Notebook: an antibody Fv against a Cro-like repressor

The target is a Cro-like repressor, from a family of small helical DNA-binding proteins; the chain shown may be one domain of it. The binder is an antibody Fv, numbered sequentially along each chain.

Target sequence: MCTSQVTFDYCKLRGRIVEKFGSQRAFADALKTSENQVSYKLNNKKKFEDREILHWCELLGIPDRDINLYFFTKSVQNV

Starting heavy and light chains: VH: EVQLVESGGGLVQPGGSLRLSCAASGFTLSKHYMHWVRQAPGKGLEWVGWIISRFEATDYADSVKGRFTISADTSKNTAYLQMNSLRAEDTAVYYCARDDDGFSYWGQGTLVTVSS VL: DIQMTQSPSSLSASVGDRVTITCRASQDVLDDLAWYQQKPGKAPKLLIYSADRLQSGVPSRFSGSGSGTDFTLTISSLQPEDFATYYCQQDVTYPLTFGQGTKVEIK

Folding the sequences together gives this model.
């Protein structure tokens, strides 16, 4: 799928999730949500709300100065 | 009360530049996704882009990428839309809006006309 | 990009009529759909968010339904002040996209 608009690269965020929780499932449990909801966010199927970003950062130990790197790194378009 | 007031619209020639302002009151602008949405005369609504200053993040519609820049001045509680390399198809009323569960608050709009 | 298609493009109805406007998304937008009312010379006004949630201050004759790709705005008893253009908008992913609008005219 050629995505021409807002597509974010969550590789660092995925890595942090594994580092801190071992899996997306374990992280979803800590968030008290489903693994599908976490997957939707990481696959650009549903945008992040501002309070949600702060909650994820609290659980993942991401300091404010690094939020941009984890949540707002833009993808290089493929095609 | 929450208010958004756009200003800076006007007549500009193709290739020109213009900066719009969105002055916010009643809330802290930098904590919210702030959007620009435009509407060409007699046409529908088109999303232009957003800023959330707290996270130092912006993004734009493809139609304006590289030409428009959204910024904010937190000390003035104001967002800006810098429009460069303007084209006739950029002629529209430009609105700023605060995104909550949908665009709950809109300004009154400011008209930008790009014409020779 | 997610395309939003409204139907009909325009309609005429009498005061008191039940009016139904539909909106179809080209992809699943979950429940993240909003409806706006816009009167000439004015900014849009949010009516419905999250597909079926009524915004504060909006009359209860407005309601929304649907999920996924098919959505409906209903005005249960059309009033003279409801003459306007209505837009749906998906709020699930960027770019945020609007339907082309439905103009409601009162006979």
């Amino acid at each position: 799928m050629c995505t021409s608009q807002v597509t974010f690269d969550y590789c660092k965020l995925r890595g942090r999730i594994v580092e801190k929780f071992g899996s997306q499932r374990a992280f979803a449990d800590a968030l008290k949500t489903s693994e599908n909801q976490v997957s939707y966010k990481l696959n650009n199927k549903k945008k992040f709300e501002d309070r949600e970003i702060l909650h994820w950062c609290e659980l993942l130990g991401i300091p404010d100065r690094d939020i941009n790197l984890y949540f707002f790194t833009k993808s290089v378009q493929n095609v | 009360e929450v208010q958004l007031v756009e200003s800076g619209g006007g007549l500009v020639q193709p290739g020109g530049s213009l900066r719009l302002s969105c002055a916010a009151s009643g809330f802290t602008l930098s904590k919210h996704y702030m959007h620009w949405v435009r509407q060409a005369p007699g046409k529908g609504l088109e999303w232009v882009g957003w800023i959330i200053s707290r996270f130092e993040a912006t993004d734009y519609a493809d139609s304006v990428k590289g030409r428009f820049t959204i910024s904010a001045d937190t000390s003035k509680n104001t967002a800006y839309l810098q429009m460069n390399s303007l084209r006739a198809e950029d002629t529209a009323v430009y609105y700023c809006a605060r995104d909550d569960d949908g665009f709950s608050y809109w300004g009154q709009g400011t008209l930008v006309t790009v014409s020779s | 990009d997610i395309q939003m298609t409204q139907s009909p493009s325009s309609l005429s109805a009498s005061v008191g009529d039940r009016v139904t406007i539909t909106c179809r998304a080209s992809q699943d937008v979950l429940d993240d759909l909003a409806w706006y009312q816009q009167k000439p010379g004015k900014a849009p006004k949010l009516l419905i968010y999250s597909a079926d949630r009524l915004q504060s201050g909006v009359p209860s004759r407005f309601s929304g339904s649907g999920s996924g790709t098919d959505f409906t705005l209903t005005i249960s008893s059309l009033q003279p002040e409801d003459f306007a253009t209505y837009y749906c908008q998906q709020d699930v992913t960027y770019p945020l996209t609007f339907g082309q609008g439905t103009k409601v005219e009162i006979k």

All structures and binding outcomes here were computed, not measured, and may be wrong.

The site joined two kinds of surface. Target Phe8, Ile53, Leu54, Ile67 and Phe72 offered greasy contacts, mostly to the heavy chain, where Phe55 reached the last four. A basic loop, target Lys45, Lys46 and Lys47, faced the light chain, whose Asp32 and Asp91 formed salt bridges with Lys46 and Lys47. Target Glu49, Asp50 and Asp64 added negative charge. Each trial was compared with the reference, the best design so far.

Trial 1. The edits were tryptophan in place of heavy-chain Tyr33 and phenylalanine in place of light-chain Asp32. Tyr33 hydrogen-bonded to the backbone of target Phe48 and packed against Glu49 and Asp50; Asp32 paired with target Lys46. Model says the two edits together greatly weaken the interface with the target, so the reference stood. No reliable pose was predicted, and the contacts cannot say which edit did the harm.

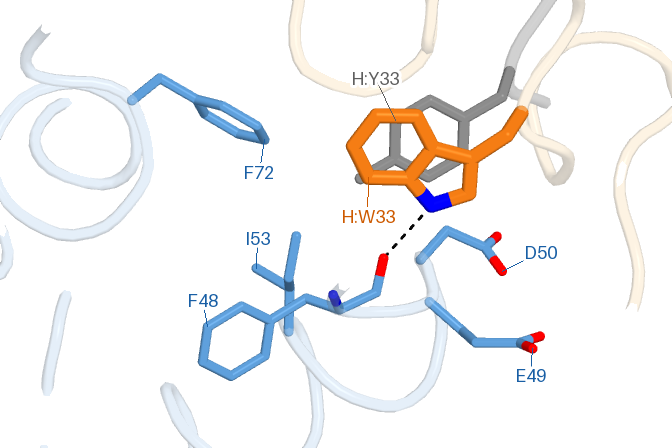
Tryptophan in place of heavy-chain Tyr33, with the old side chain gray, the new one orange, and target Phe48, Glu49, Asp50, Ile53 and Phe72 blue. The close-ups each come from a single predicted structure, whose polar contacts are dashed; only those that persist from model to model count as bonds in the text.

Trial 2. The edits were proline in place of light-chain Leu30, which lay against target Lys46, and alanine in place of light-chain Asp91, which formed a salt bridge with target Lys47. The double variant should bind the target far less tightly than the reference, by prediction, and was dropped. Its pose was unreliable. Alanine has no charge to offer Lys47, a likely part of the loss, though proline's share is unknown.

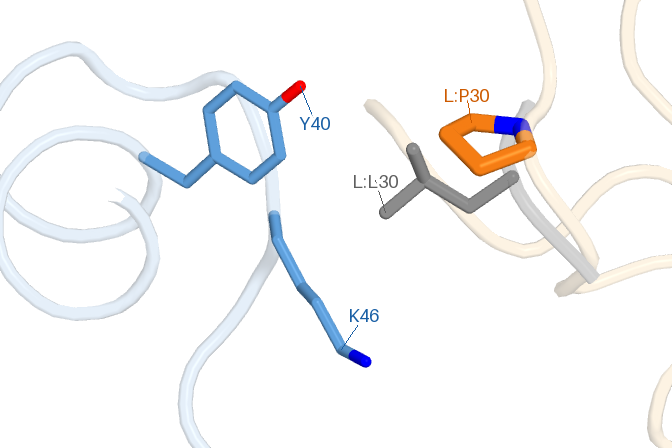
Proline in place of light-chain Leu30, laid onto the earlier design's pose, with target Tyr40 and Lys46.

Trial 3. The edits were arginine in place of light-chain Asp91 and leucine in place of light-chain Tyr94. Both old residues met target Lys47, Asp91 by salt bridge and Tyr94 by packing. Per the run, the pair appears to compromise predicted binding severely, and the reference was kept. Again no dependable pose emerged. Arginine would probably repel Lys47, since both are positive; the effect of leucine was not isolated.

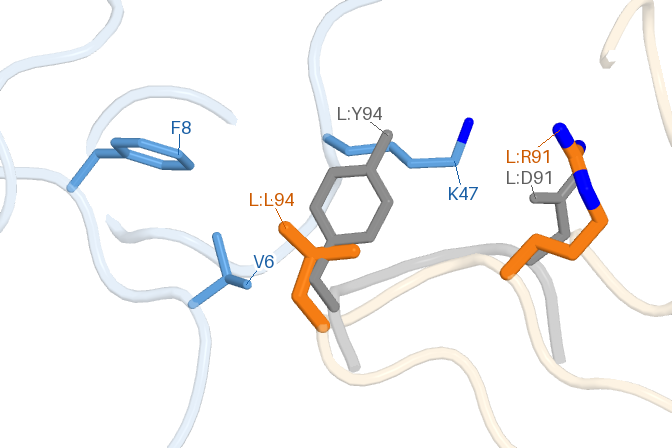
Leucine in place of light-chain Tyr94 and arginine in place of light-chain Asp91, laid onto the earlier design's pose, with target Val6, Phe8 and Lys47.

Trial 4. The edits were phenylalanine in place of heavy-chain Tyr33, with its contacts to target Phe48, Glu49 and Asp50, and phenylalanine in place of light-chain Leu30, which packed on target Lys46. Relative to the reference, the pair probably binds better, by prediction, and both edits were carried forward. Phe33 packed against Asp50 and Phe72, while Phe30 kept Lys46 and added Tyr40. The light-chain Asp32 salt bridge with Lys46 was lost. The added aromatic contacts may have outweighed the lost polar ones.

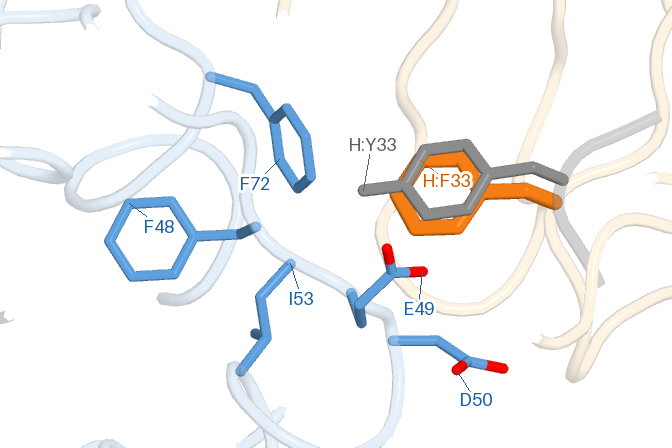
Phenylalanine in place of heavy-chain Tyr33, with target Phe48, Glu49, Asp50, Ile53 and Phe72.

Trial 5. The edits were leucine in place of heavy-chain Asp59, which formed a salt bridge with target Lys74, and tryptophan in place of light-chain Tyr94, which packed on target Lys47. Together they seem to enhance predicted affinity, and both joined the reference. Leu59 packed on target Val6; Trp94 kept Lys47 and gained a backbone-to-backbone hydrogen bond with Val6. Heavy-chain Thr58 lost its backbone hydrogen bond to Lys74. Nonpolar contact at Val6 may have repaid the lost charge pair.

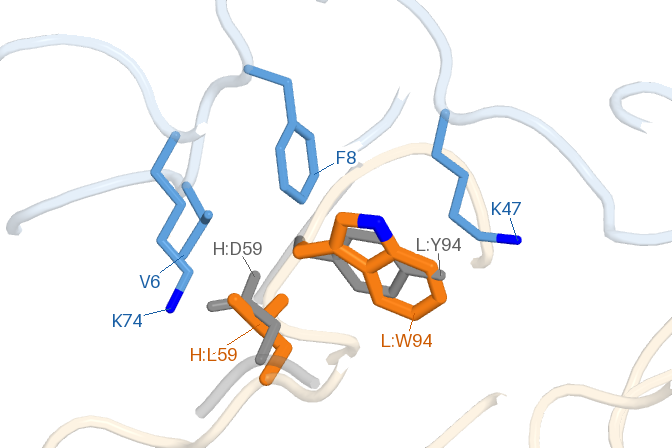
Tryptophan in place of light-chain Tyr94 and leucine in place of heavy-chain Asp59, with target Val6, Phe8, Lys47 and Lys74.

Trial 6. The edits were isoleucine in place of heavy-chain Phe55 and phenylalanine in place of light-chain Trp94. Phe55 packed on target Ile53, Leu54, Ile67 and Phe72, with a backbone hydrogen bond to Asn68; Trp94 held Val6 and Lys47. Model says this combination greatly weakens the predicted interface with the target, so the reference was unchanged. Ile55 lost Ile53 and Leu54, whereas Phe94 kept both of its partners. The smaller, non-aromatic isoleucine probably covered the greasy patch less well.

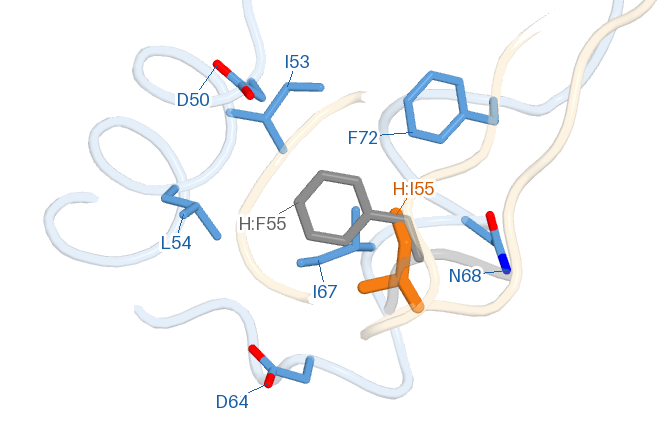
Isoleucine in place of heavy-chain Phe55, with target Asp50, Ile53, Leu54, Asp64, Ile67, Asn68 and Phe72.

Trial 7. The edits were phenylalanine in place of heavy-chain Leu59, which packed on target Val6, and serine in place of light-chain Phe30, which packed on target Tyr40 and Lys46. The double variant should bind the target less tightly than the reference, by prediction, and was set aside. Phe59 moved to Thr7 and Phe8, but Ser30 held no lasting contact. Serine is probably too small and polar to replace the aromatic ring, though the two edits were not separated.

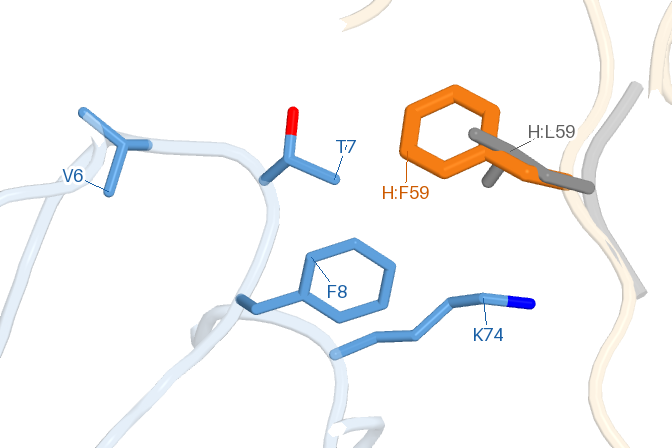
Phenylalanine in place of heavy-chain Leu59, with target Val6, Thr7, Phe8 and Lys74.

Trial 8. The edits were leucine in place of heavy-chain Glu56, whose backbone hydrogen-bonded to target Asn68, and arginine in place of light-chain Trp94, which met target Val6 and Lys47. Per the run, the pair appears to compromise predicted binding badly, and the reference stayed. The pose was not trustworthy. Arginine's positive charge probably sat poorly beside Lys47; leucine's part is unclear.

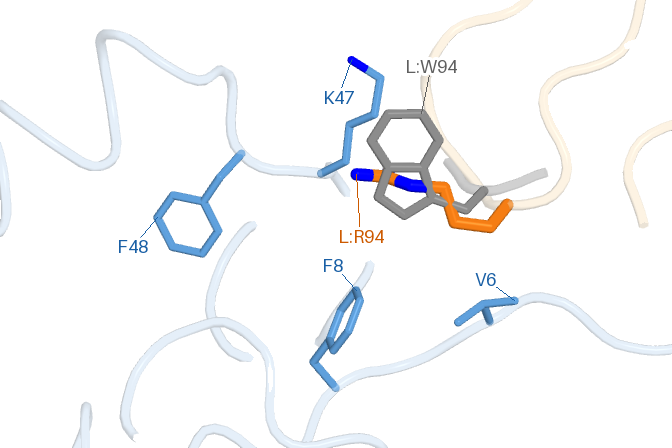
Arginine in place of light-chain Trp94, laid onto the earlier design's pose, with target Val6, Phe8, Lys47 and Phe48.

Trial 9. The edits were asparagine in place of heavy-chain Phe55, the residue covering target Ile53, Leu54, Ile67 and Phe72, and threonine in place of light-chain Leu96, which packed on target Lys47. Relative to the reference, the pair probably binds far worse, by prediction, and neither edit was kept. No firm pose was available. Small, polar asparagine is likely a poor match for that greasy patch, but threonine may also have contributed.

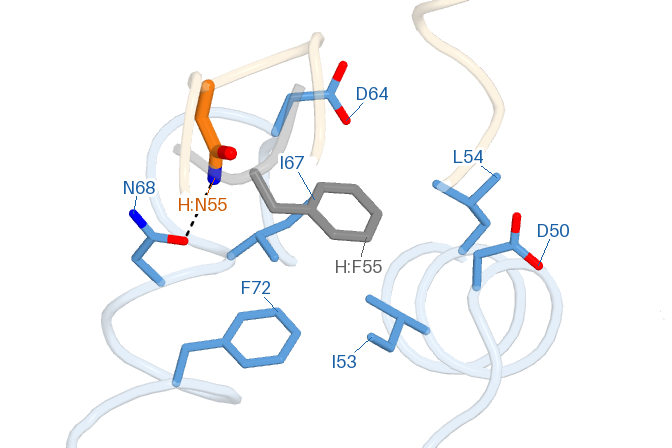
Asparagine in place of heavy-chain Phe55, with target Asp50, Ile53, Leu54, Asp64, Ile67, Asn68 and Phe72.

Trial 10. The edits were leucine in place of heavy-chain Arg54, which formed a salt bridge with target Asp64, and arginine in place of light-chain Phe30, which packed on target Tyr40 and Lys46. Together they seem to diminish predicted affinity greatly, and the reference held. Leu54 only grazed target Leu54 and Asp64. Arg30 packed on and hydrogen-bonded to Tyr40 but lost Lys46. Heavy-chain Asp101 also lost its salt bridge with target Arg51. Uncharged leucine cannot pair with Asp64, a likely part of the cost.

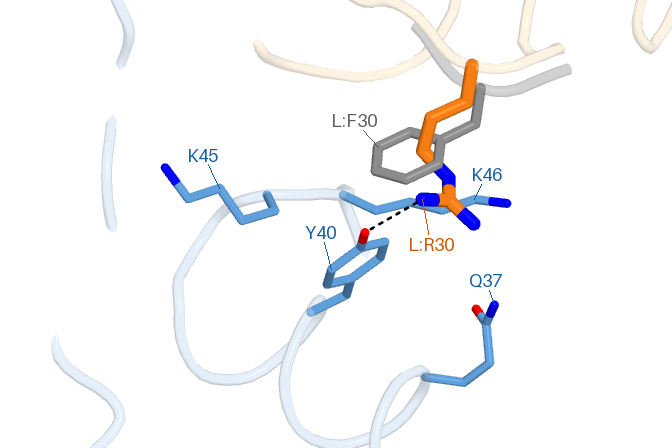
Arginine in place of light-chain Phe30, with target Gln37, Tyr40, Lys45 and Lys46.

Trial 11. The edits were threonine in place of heavy-chain Glu56, whose backbone hydrogen-bonded to target Asn68, and tyrosine in place of heavy-chain Asp99, which sat near the like-charged target Glu49. Model says the pair weakens the predicted interface with the target, so the reference remained. Thr56 made only slight contact with Asn68. Tyr99 gained a hydrogen bond to Lys47, while light-chain Asp91 exchanged its salt bridge there for a backbone hydrogen bond. These mixed changes do not clearly explain the result.

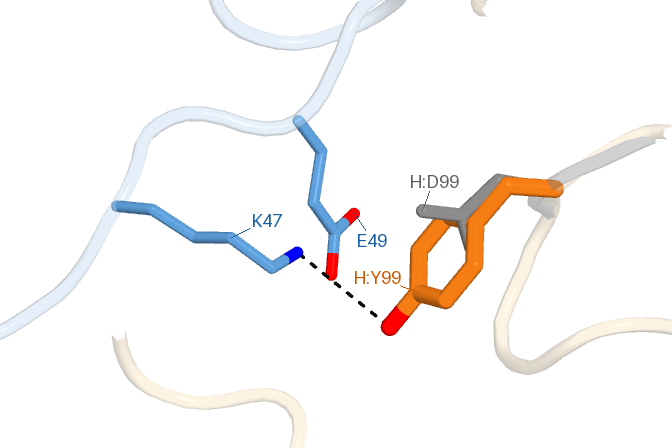
Tyrosine in place of heavy-chain Asp99, with target Lys47 and Glu49.

Trial 12. The edits were serine in place of heavy-chain Lys31, which lightly touched target Asp50, and histidine in place of heavy-chain Ile52, which lightly touched Asp50 and Phe72. The double variant should bind the target more tightly than the reference, by prediction, and both edits were carried forward. Ser31 and His52 still made only slight contact with Asp50. Nearby, Phe55 gained packing on Asp50 but lost its backbone hydrogen bond to Asn68, and Thr58 regained one to Lys74. The direct contacts do not account for the gain.

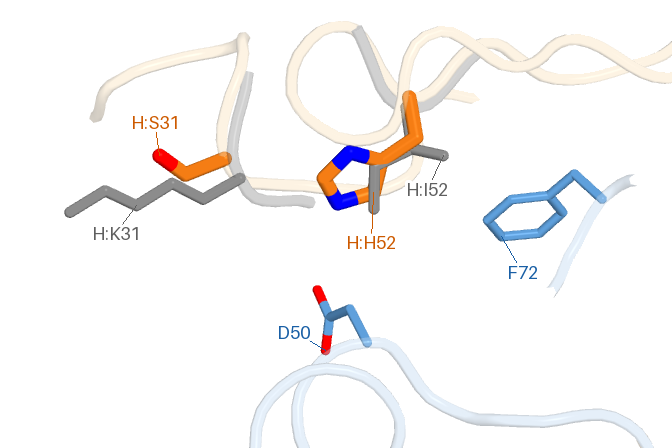
Histidine in place of heavy-chain Ile52 and serine in place of heavy-chain Lys31, with target Asp50 and Phe72.

Trial 13. The edits were glutamine in place of heavy-chain Asp99, now lightly touching target Lys47, and glutamate in place of light-chain Asp91, which formed a salt bridge with Lys47. Per the run, the pair appears to be roughly neutral for predicted binding, and the reference was retained. Both new residues touched Lys47 only lightly. Glutamate keeps the negative charge, which may be why little changed.

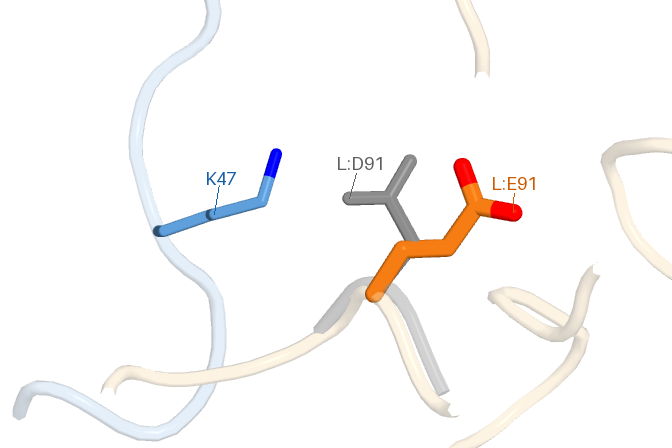
Glutamate in place of light-chain Asp91, with target Lys47.

Trial 14. The edits were methionine in place of heavy-chain Phe33, which packed on target Asp50 and Phe72, and leucine in place of heavy-chain Phe55, which packed on Asp50, Ile53, Leu54, Ile67 and Phe72. Relative to the reference, the pair probably binds worse, by prediction, and was not adopted. Leu55 kept every packing partner, but Met33 merely brushed Asp50. Losing an aromatic ring near Phe72 may have mattered, although the edits were not tested apart.

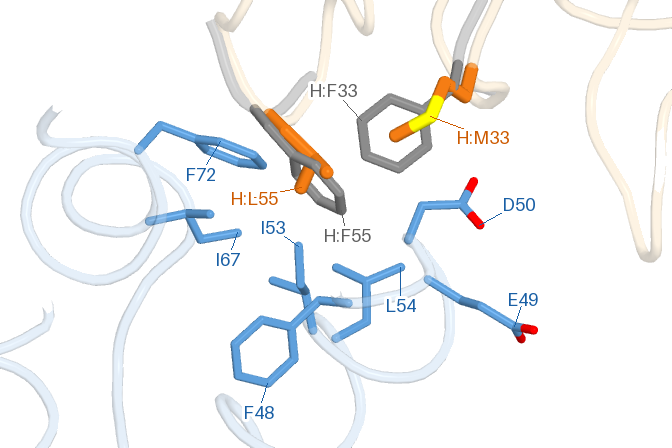
Leucine in place of heavy-chain Phe55 and methionine in place of heavy-chain Phe33, with target Phe48, Glu49, Asp50, Ile53, Leu54, Ile67 and Phe72.

Trial 15. The edits were isoleucine in place of heavy-chain Phe55, still covering the same greasy patch, and proline in place of heavy-chain Leu59, which now packed on target Thr7 and Phe8. Together they seem to diminish predicted affinity greatly, and the reference stood. No secure pose was found. Isoleucine's smaller, non-aromatic side chain may again have been a poor substitute, but proline's effect cannot be separated.

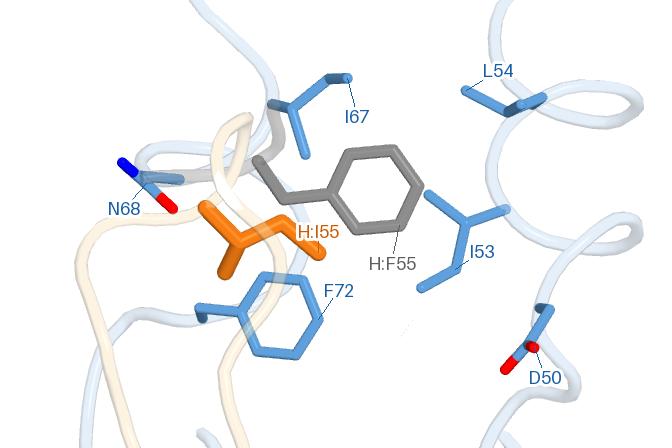
Isoleucine in place of heavy-chain Phe55, with target Asp50, Ile53, Leu54, Ile67, Asn68 and Phe72.

Trial 16. The edits were glycine in place of heavy-chain Glu56 and aspartate in place of heavy-chain Thr58. The old residues made backbone hydrogen bonds to target Asn68 and Lys74, respectively. Model says the pair leaves the predicted interface with the target about as strong, and the reference was not replaced. Both backbone bonds persisted, and Asp58 added a salt bridge with Lys74. Position 56 probably tolerated glycine because its contact came from the backbone.

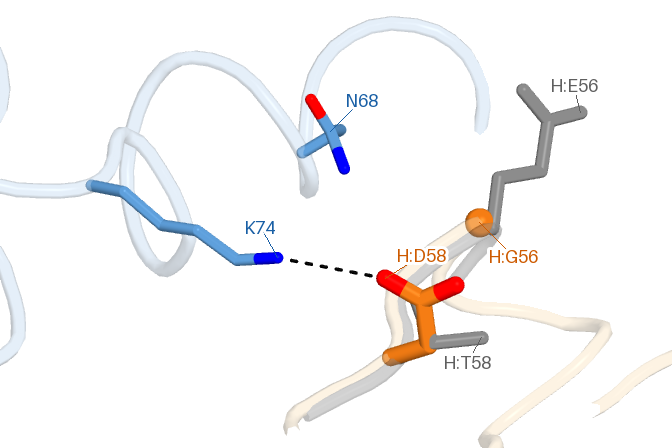
Aspartate in place of heavy-chain Thr58 and glycine in place of heavy-chain Glu56, with target Asn68 and Lys74.

Trial 17. The edits were glycine in place of heavy-chain Trp50, which packed on target Phe72, and phenylalanine in place of light-chain Val92, which packed on target Lys46 and shared a backbone-to-backbone hydrogen bond with Lys47. The double variant should bind the target far less tightly than the reference, by prediction, and was rejected. Gly50 held no stable contact. Phe92 kept its old contacts and added Tyr40 and Lys45, but light-chain Asp91 lost its salt bridge with Lys47. Glycine has no side chain to cover Phe72, a likely weakness.

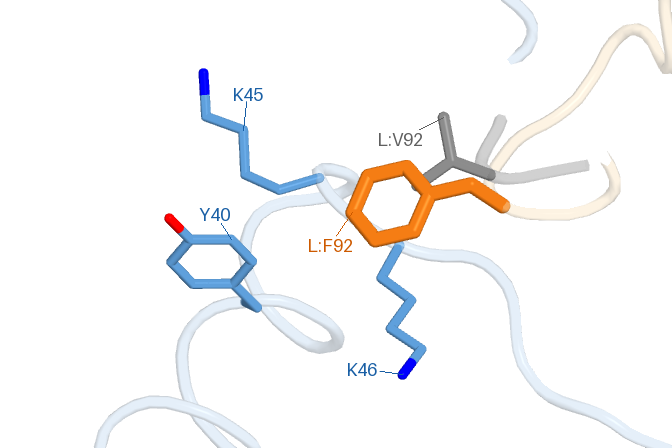
Phenylalanine in place of light-chain Val92, with target Tyr40, Lys45 and Lys46.

The reference after Trial 12 was the best design overall, and it was predicted to bind far better than the start. It carried heavy-chain Ser31, Phe33, His52 and Leu59, and light-chain Phe30 and Trp94.

Final heavy and light chains: VH: EVQLVESGGGLVQPGGSLRLSCAASGFTLSSHFMHWVRQAPGKGLEWVGWIHSRFEATLYADSVKGRFTISADTSKNTAYLQMNSLRAEDTAVYYCARDDDGFSYWGQGTLVTVSS VL: DIQMTQSPSSLSASVGDRVTITCRASQDVFDDLAWYQQKPGKAPKLLIYSADRLQSGVPSRFSGSGSGTDFTLTISSLQPEDFATYYCQQDVTWPLTFGQGTKVEIK

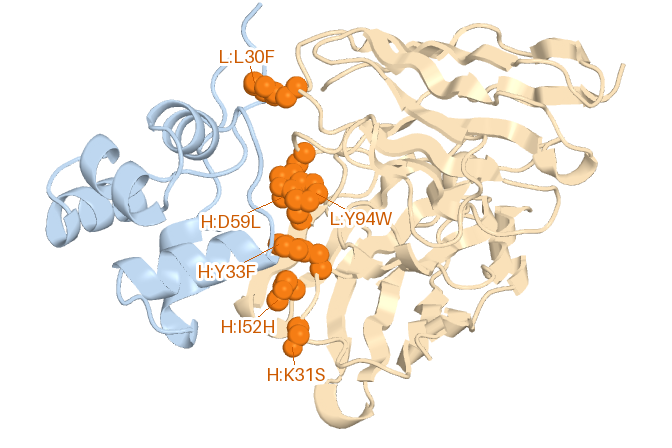
The whole final complex, with the target pale blue, the binder pale orange, and the side chains that differ from the start as orange spheres.

What this target wants from a binder, so far as the predictions show, is a greasy heavy-chain surface beside a light chain suited to lysines. At heavy-chain 55 they favor phenylalanine over target Ile53, Leu54, Ile67 and Phe72; isoleucine, leucine and asparagine all appeared in weaker pairs. Phenylalanine at 33 and tryptophan at 50 extend the aromatic contact with Phe72, and leucine suits 59, near Val6, Thr7 and Phe8. Arginine at 54 can pair with Asp64. At 56, the backbone contact with Asn68 seems to matter more than the side chain, since glycine was tolerated.

On the light chain, the predictions favor phenylalanine at 30, against Tyr40 and Lys46, and tryptophan at 94, against Lys47. A negative charge at 91 suits Lys47, and aspartate or glutamate served about equally. Valine at 92 and leucine at 96 complete this side. The patterns to avoid are added positive charge beside Lys47 and small or polar replacements in the greasy patch. Because every trial paired two edits, these remain leanings about single positions, not proof.